# Mutating a Minibinder Against a Phage Tail Protein

The target, a phage tail protein from Gammaproteobacteria: MTDNTKISLSTPIKQGDKHIKEIELRKPMAGELRGIKLLDIMQMDVSAYLPLLPRISTPALTEQQIVTLDPADLIQLMSGVQSFFVASDSPST

The starting binder, 86 residues long: PSLEEEKRELEKKILQNAERFVKLIWYLFMKNPNRKSKKVKKFFIKPLKQKKAFLMLFARMLGSEELAEEVNKIFEKTIEKIRKVN

Folding the sequences together gives this model.
């Protein structure tokens, strides 16, 4: 229920006639994290996020869209991913 | 390298990551022409809080509450700077 994070893009992504203004990230399943190094996630190495972000984003982002994001928006996405690791052992807070 | 050397190297990386990240956020925040608005301040504070929590978790996994507290101070200093911008 509280597994999703919404990020409002400061620079909308043009996709044909429409603009993507908001990205929703869902919490990844454990299998989706397989092979991803926690240290690379910590260092915000974009390469670690490229196999993950397209799978958990709605609308689904392409790797090309990710690498061309405004830096502030990319940081929002990466820090949003990081927030899923800290999800409290308290389910209600 | 020994386990002690690897732990010390990871602790150094956590601090460097914290310091570089808050500087990057500050740089991007100060470039934003609407930085006086609450909306822009919240936009930049959110990733600071998320990254702080993540790095503090990492520090505690290494067994260093002292490092976690140092990370907290680095981030809270920048968060407060953002809140005070007029």
């Amino acid at each position: 229920m509280t597994d999703n994070t919404k990020i409002s893009l400061s620079t909308p992504i043009k996709q044909g006639d429409k603009h993507i203004k908001e990205i929703e990230l869902r919490k990844p399943m454990a299998g989706e994290l397989r092979g991803i190094k926690l240290l690379d996630i910590m260092q915000m190495d974009v390469s670690a996020y490229l196999p993950l972000l397209p799978r958990i984003s709605t609308p689904a982002l392409t790797e090309q869209q990710i690498v061309t994001l405004d830096p502030a928006d990319l940081i929002q996405l990466m820090s949003g991913v990081q927030s899923f690791f800290v999800a409290s052992d308290s389910p209600s807070t | 390298p020994s386990l002690e050397e690897e732990k010390r190297e990871l602790e150094k990386k956590i601090l460097q990551n914290a310091e570089r990240f808050v500087k990057l956020i500050w740089y991007l925040f100060m470039k934003n022409p609407n930085r006086k608005s609450k909306k822009v301040k919240k936009f930049f504070i959110k990733p600071l809080k998320q990254k702080k929590a993540f790095l503090m978790l990492f520090a505690r996994m290494l067994g260093s509450e002292e490092l976690a507290e140092e990370v907290n101070k680095i981030f809270e200093k920048t968060i407060e700077k953002i809140r005070k911008v007029n």

The site comprised a hydrophobic patch on the target (Leu38, Leu39, Ile41, Met42, Met44), a helical stretch from Ala72 to Phe85, and a strand around Lys6. The binder met it with two helices.

All structures and mutational effects here were inferred by computation, not measured. Each variant was compared with the template, the best design up to that point.

## F54L

Binder Phe54, in helix 2, lay against target Leu38, Ile41, Met42, Gln82 and Phe85. F54L was predicted to be a large step back from the template. No reliable complex emerged, probably because leucine was too small to fill the space between these residues.

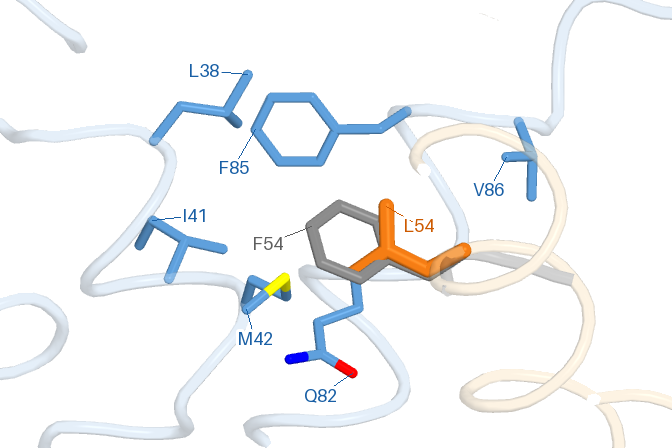
F54L beside target Leu38, Ile41, Met42, Gln82 and Phe85, with the old side chain gray, the new one orange and target residues blue. Throughout, dashed lines are the polar contacts of just the one model drawn; the description keeps to bonds found in a majority of the models.

## K13F

Binder Lys13, in helix 1, only grazed target Leu39, Met42 and Gln43. K13F brought essentially no change in predicted affinity and was not kept. The ring settled against all three residues, so added contact alone was apparently not enough.

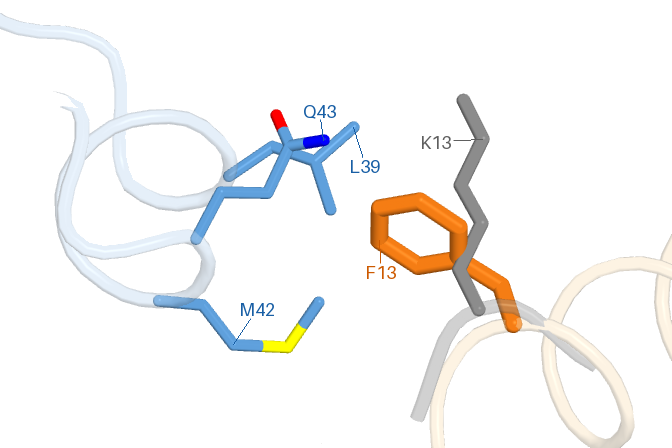
K13F near target Leu39, Met42 and Gln43.

## F44K

Binder Phe44, in helix 2, touched target Ala72. F44K strongly destabilized the modelled complex, leaving no dependable binding arrangement. A charge may have been unwelcome beside alanine's methyl group, or the ring may have supported the binder's own fold.

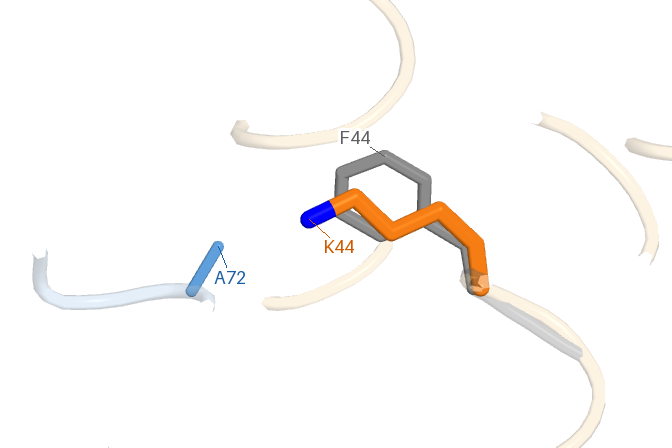
F44K laid onto the earlier design's pose, near target Ala72.

## F43V

Binder Phe43, in helix 2, rested on target Ala72 and Gln76, and its backbone hydrogen-bonded to Gln76. The F43V variant was predicted to be a far worse binder than the template and could not be placed with confidence. Valine probably lacked the reach to cover this surface, and its branching is also poorly suited to helices.

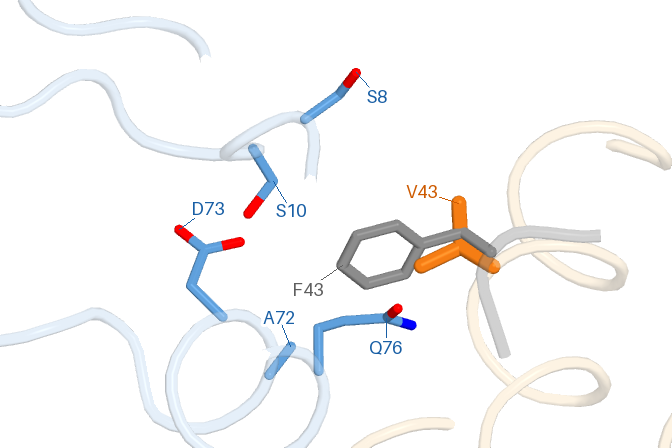
F43V among target Ser8, Ser10, Ala72, Asp73 and Gln76.

## Q50D

Binder Gln50, in helix 2, contacted target Ser79 and Ser83, with a hydrogen bond to Ser79. The calculations indicated that Q50D strongly disfavored complex formation. Aspartate kept these contacts, although binder Lys46 lost its hydrogen bond to the target's Lys6 backbone. The cost of partly burying a negative charge was a plausible cause.

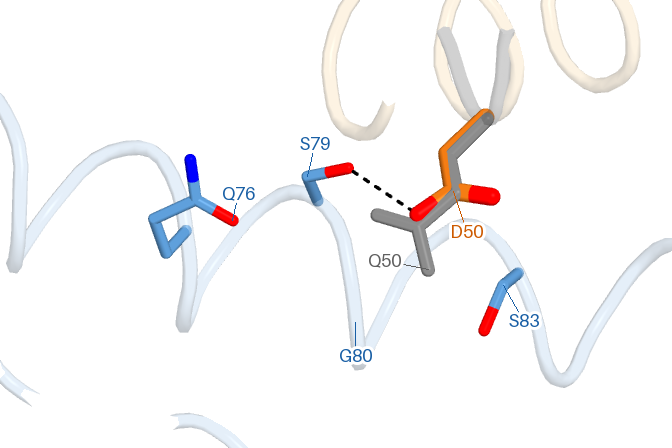
Q50D near target Gln76, Ser79, Gly80 and Ser83.

## K46R

Binder Lys46, in helix 2, hydrogen-bonded to the backbone of target Lys6. K46R was expected to raise affinity, and it became the template. Arginine made the same bond, so the contacts did not explain the gain. Its longer side chain and flat guanidinium group may have met the strand at a better angle.

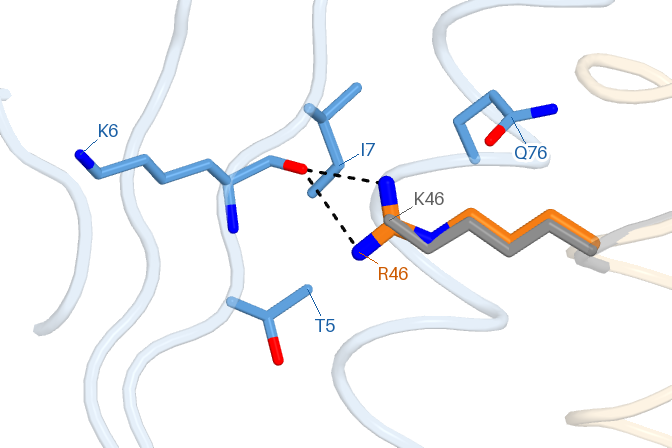
K46R near target Thr5, Lys6, Ile7 and Gln76.

## F43W

In this template, binder Phe43 touched target Ser10 as well as Ala72 and Gln76. F43W was a predicted improvement and was carried forward alongside K46R.

Tryptophan retained those contacts and the backbone bond to Gln76, reached target Asp73, and hydrogen-bonded to the target's Ser8 backbone. A larger ring with an NH donor probably suited this partly polar surface. The gain came even though binder Ile25 and Pro47 lost touch with target Ile75, and binder Phe44 with target Ala72.

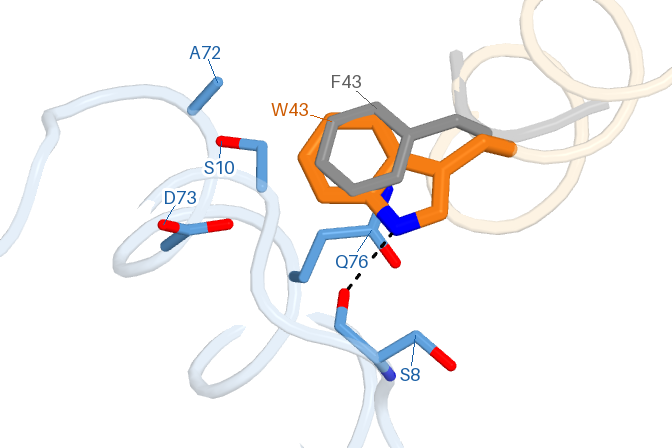
F43W among target Ser8, Ser10, Ala72, Asp73 and Gln76.

## K51N

Binder Lys51, in helix 2, hydrogen-bonded to the backbone of target Met42. K51N gave a gain in computed affinity and joined K46R and F43W in the template.

Asparagine bonded to target Gln82 instead, and a short, neutral amide may have fitted better beside the hydrophobic patch. Binder Asn17 also gained contact with target Gln43, while two hydrogen bonds disappeared: binder Asn17 to the target's Met42 backbone, and binder Gln50 to target Ser79.

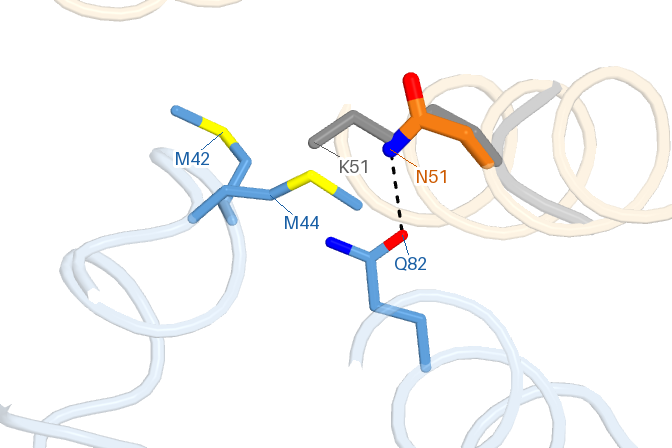
K51N near target Met42, Met44 and Gln82.

## F58L

Binder Phe58, in helix 2, lay against target Leu38 and Met42. F58L left the modelled complex about as stable as before and was not adopted. Leucine held only Met42, which binder Asn17 now touched too. A smaller hydrophobic side chain seemed sufficient here.

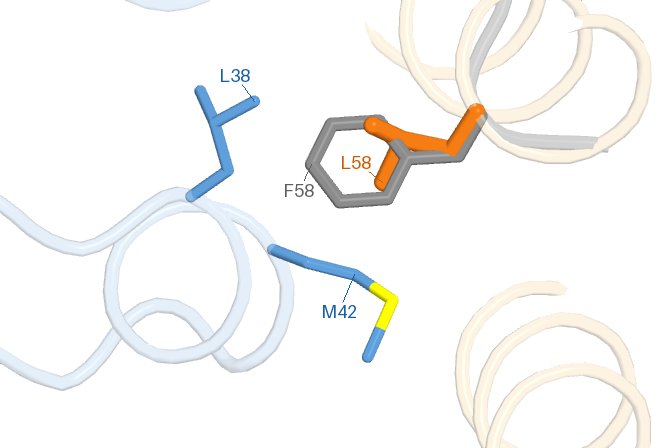
F58L beside target Leu38 and Met42.

## K42A

Binder Lys42, in helix 2, had no persistent contact with the target. The K42A variant was predicted to bind about as well as the template, which was retained. Alanine made no lasting contact either, consistent with a position outside the interface.

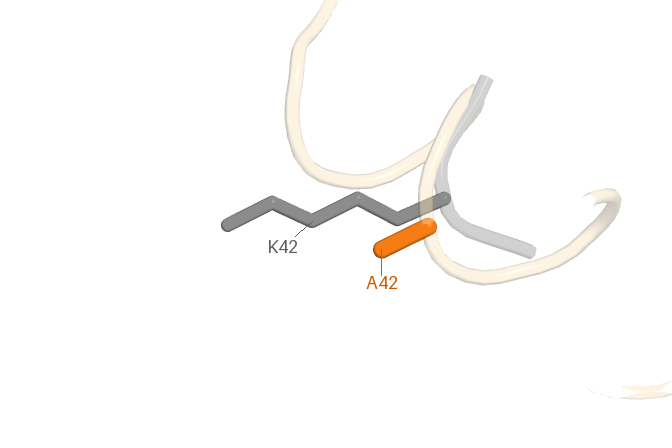
K42A, with no target residue close enough to be drawn.

## N17K

Binder Asn17, in helix 1, rested against target Gln43. According to the calculations, N17K disfavored complex formation.

Lysine still touched Gln43, but distant contacts shifted. Binder Trp43 lost its bond to target Ser8 and its contact with Asp73, and binder Arg46 lost its bond to target Lys6. Binder Ile25, Phe44 and Pro47 regained the contacts lost with F43W. The long, charged side chain may have nudged the binder away from the target's strand.

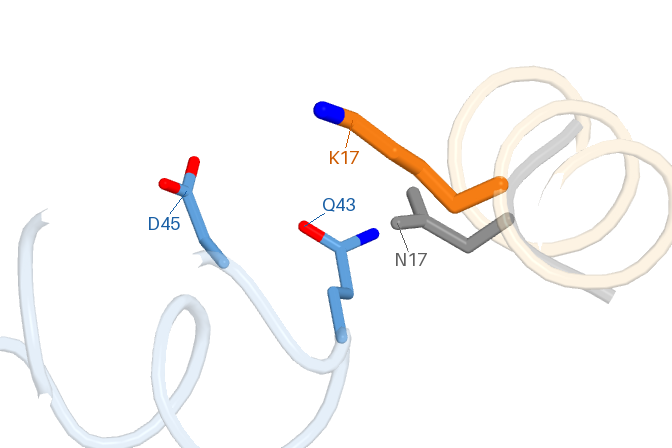
N17K near target Gln43 and Asp45, with the old binder laid onto the new pose.

## P47Q

Binder Pro47, in helix 2, sat against target Gln76. P47Q was expected to lower affinity sharply, and no credible complex was found. Proline often bends a helix, so it may have shaped this segment to the target, or glutamine may simply have been too long.

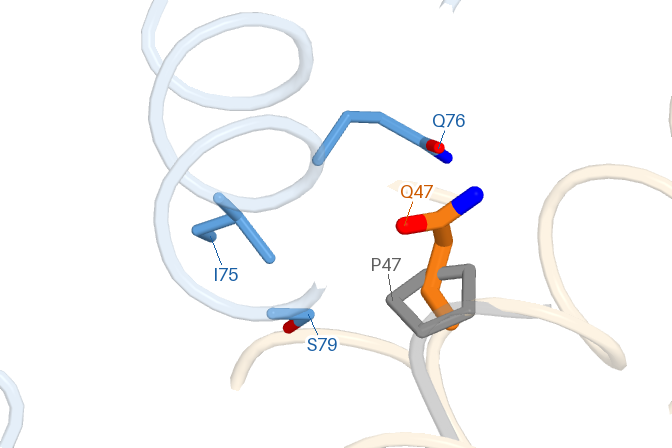
P47Q laid onto the earlier design's pose, near target Ile75, Gln76 and Ser79.

## N17S

N17S replaced the binder asparagine that touched target Gln43. The prediction showed essentially no change, and the template stayed. Serine traded that contact for a hydrogen bond to the target's Met42 backbone, suggesting that a small, neutral polar residue could serve in either way.

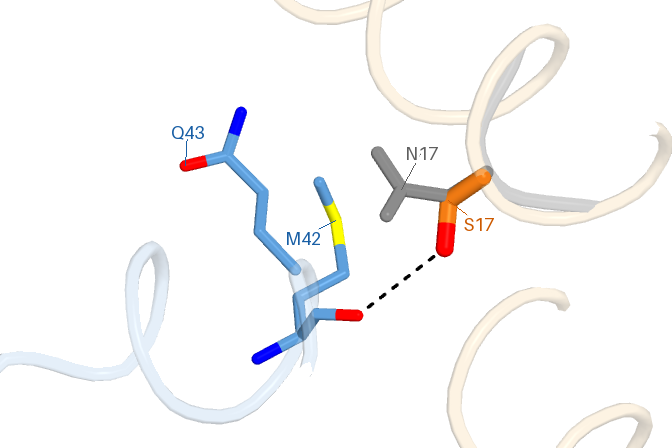
N17S beside target Met42 and Gln43.

## N17D

N17D turned binder Asn17, still against target Gln43, into its acidic counterpart. The variant showed a loss in predicted affinity. Aspartate kept the contact and is nearly the same shape, so charge was the likely cause. Taken with lysine and serine, this suggested that the position disfavored charge of either sign.

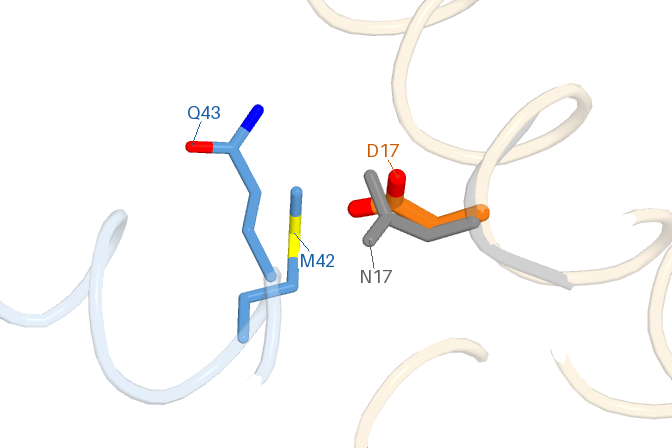
N17D beside target Met42 and Gln43.

## F21V

Binder Phe21, in helix 1, touched target Met44 and Ile75. F21V left the computed stability of the complex roughly unchanged and was not kept.

Valine only brushed Met44, and binder Asn51 lost its bond to target Gln82. New interactions may have compensated: binder Asn17 contacted target Met42 and bonded to its backbone, and binder Arg20 bonded to the target's Gln43 backbone.

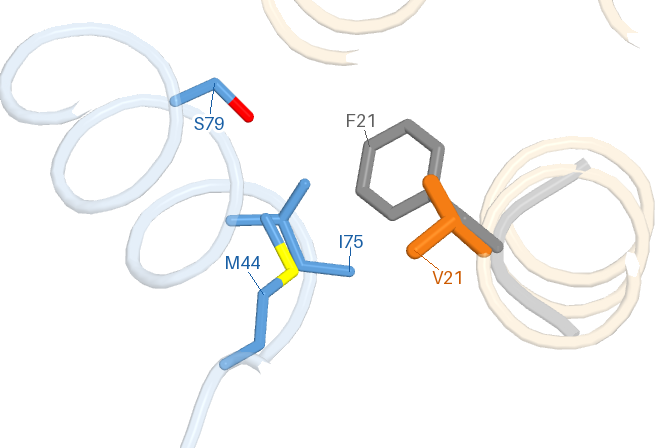
F21V near target Met44, Ile75 and Ser79.

## F58K

F58K replaced the binder ring that covered target Leu38 and Met42. This variant was predicted to bind far worse than the template, with no trustworthy placement on the target. Since leucine had been tolerated, the likely problem was a charge against the hydrophobic patch, rather than loss of the ring.

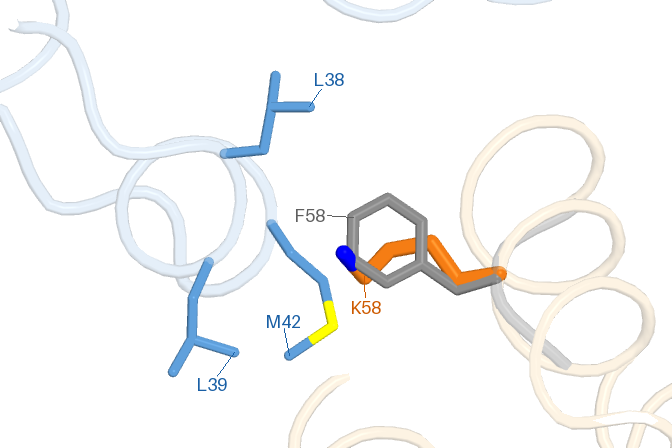
F58K laid onto the earlier design's pose, near target Leu38, Leu39 and Met42.

## The final design

The best design carried F43W, K46R and K51N. Its modelled interface was confident, and it was predicted to bind far better than the start.

Its sequence: PSLEEEKRELEKKILQNAERFVKLIWYLFMKNPNRKSKKVKKWFIRPLKQNKAFLMLFARMLGSEELAEEVNKIFEKTIEKIRKVN

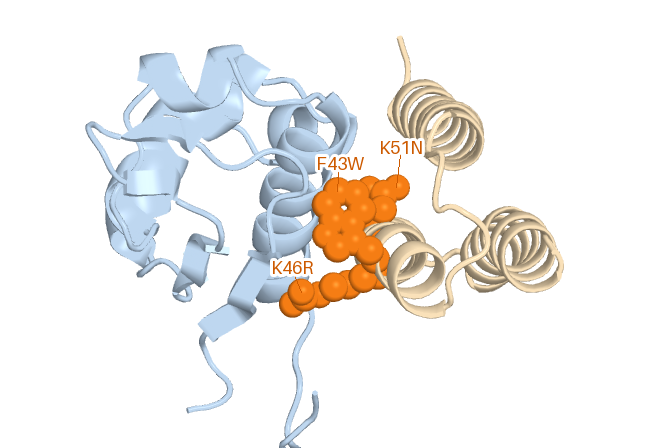
The whole final complex, with the target pale blue, the binder pale orange and side chains that differ from the start as orange spheres.

## What this target wants from a binder

The predictions placed most of the burden on binder helix 2. Against the target's hydrophobic patch around Met42, they favored phenylalanine at binder position 54 and a hydrophobic residue, phenylalanine or leucine, at 58. Near the target's strand, they favored tryptophan at binder position 43 and arginine at 46, both hydrogen-bonding to target backbone. Along the target's helix, they favored the binder's Pro47 against Gln76 and its neutral amides, Gln50 against Ser79 and Ser83, and Asn51 against Gln82.

Binder position 17 did best with a small, neutral polar residue, while 13, 21 and 42 each tolerated the one mutation tried. The predictions argued against shrinking the rings at binder positions 43 and 54, replacing Pro47 with glutamine, and introducing lysine at 17, 44 or 58 or aspartate at 17 or 50.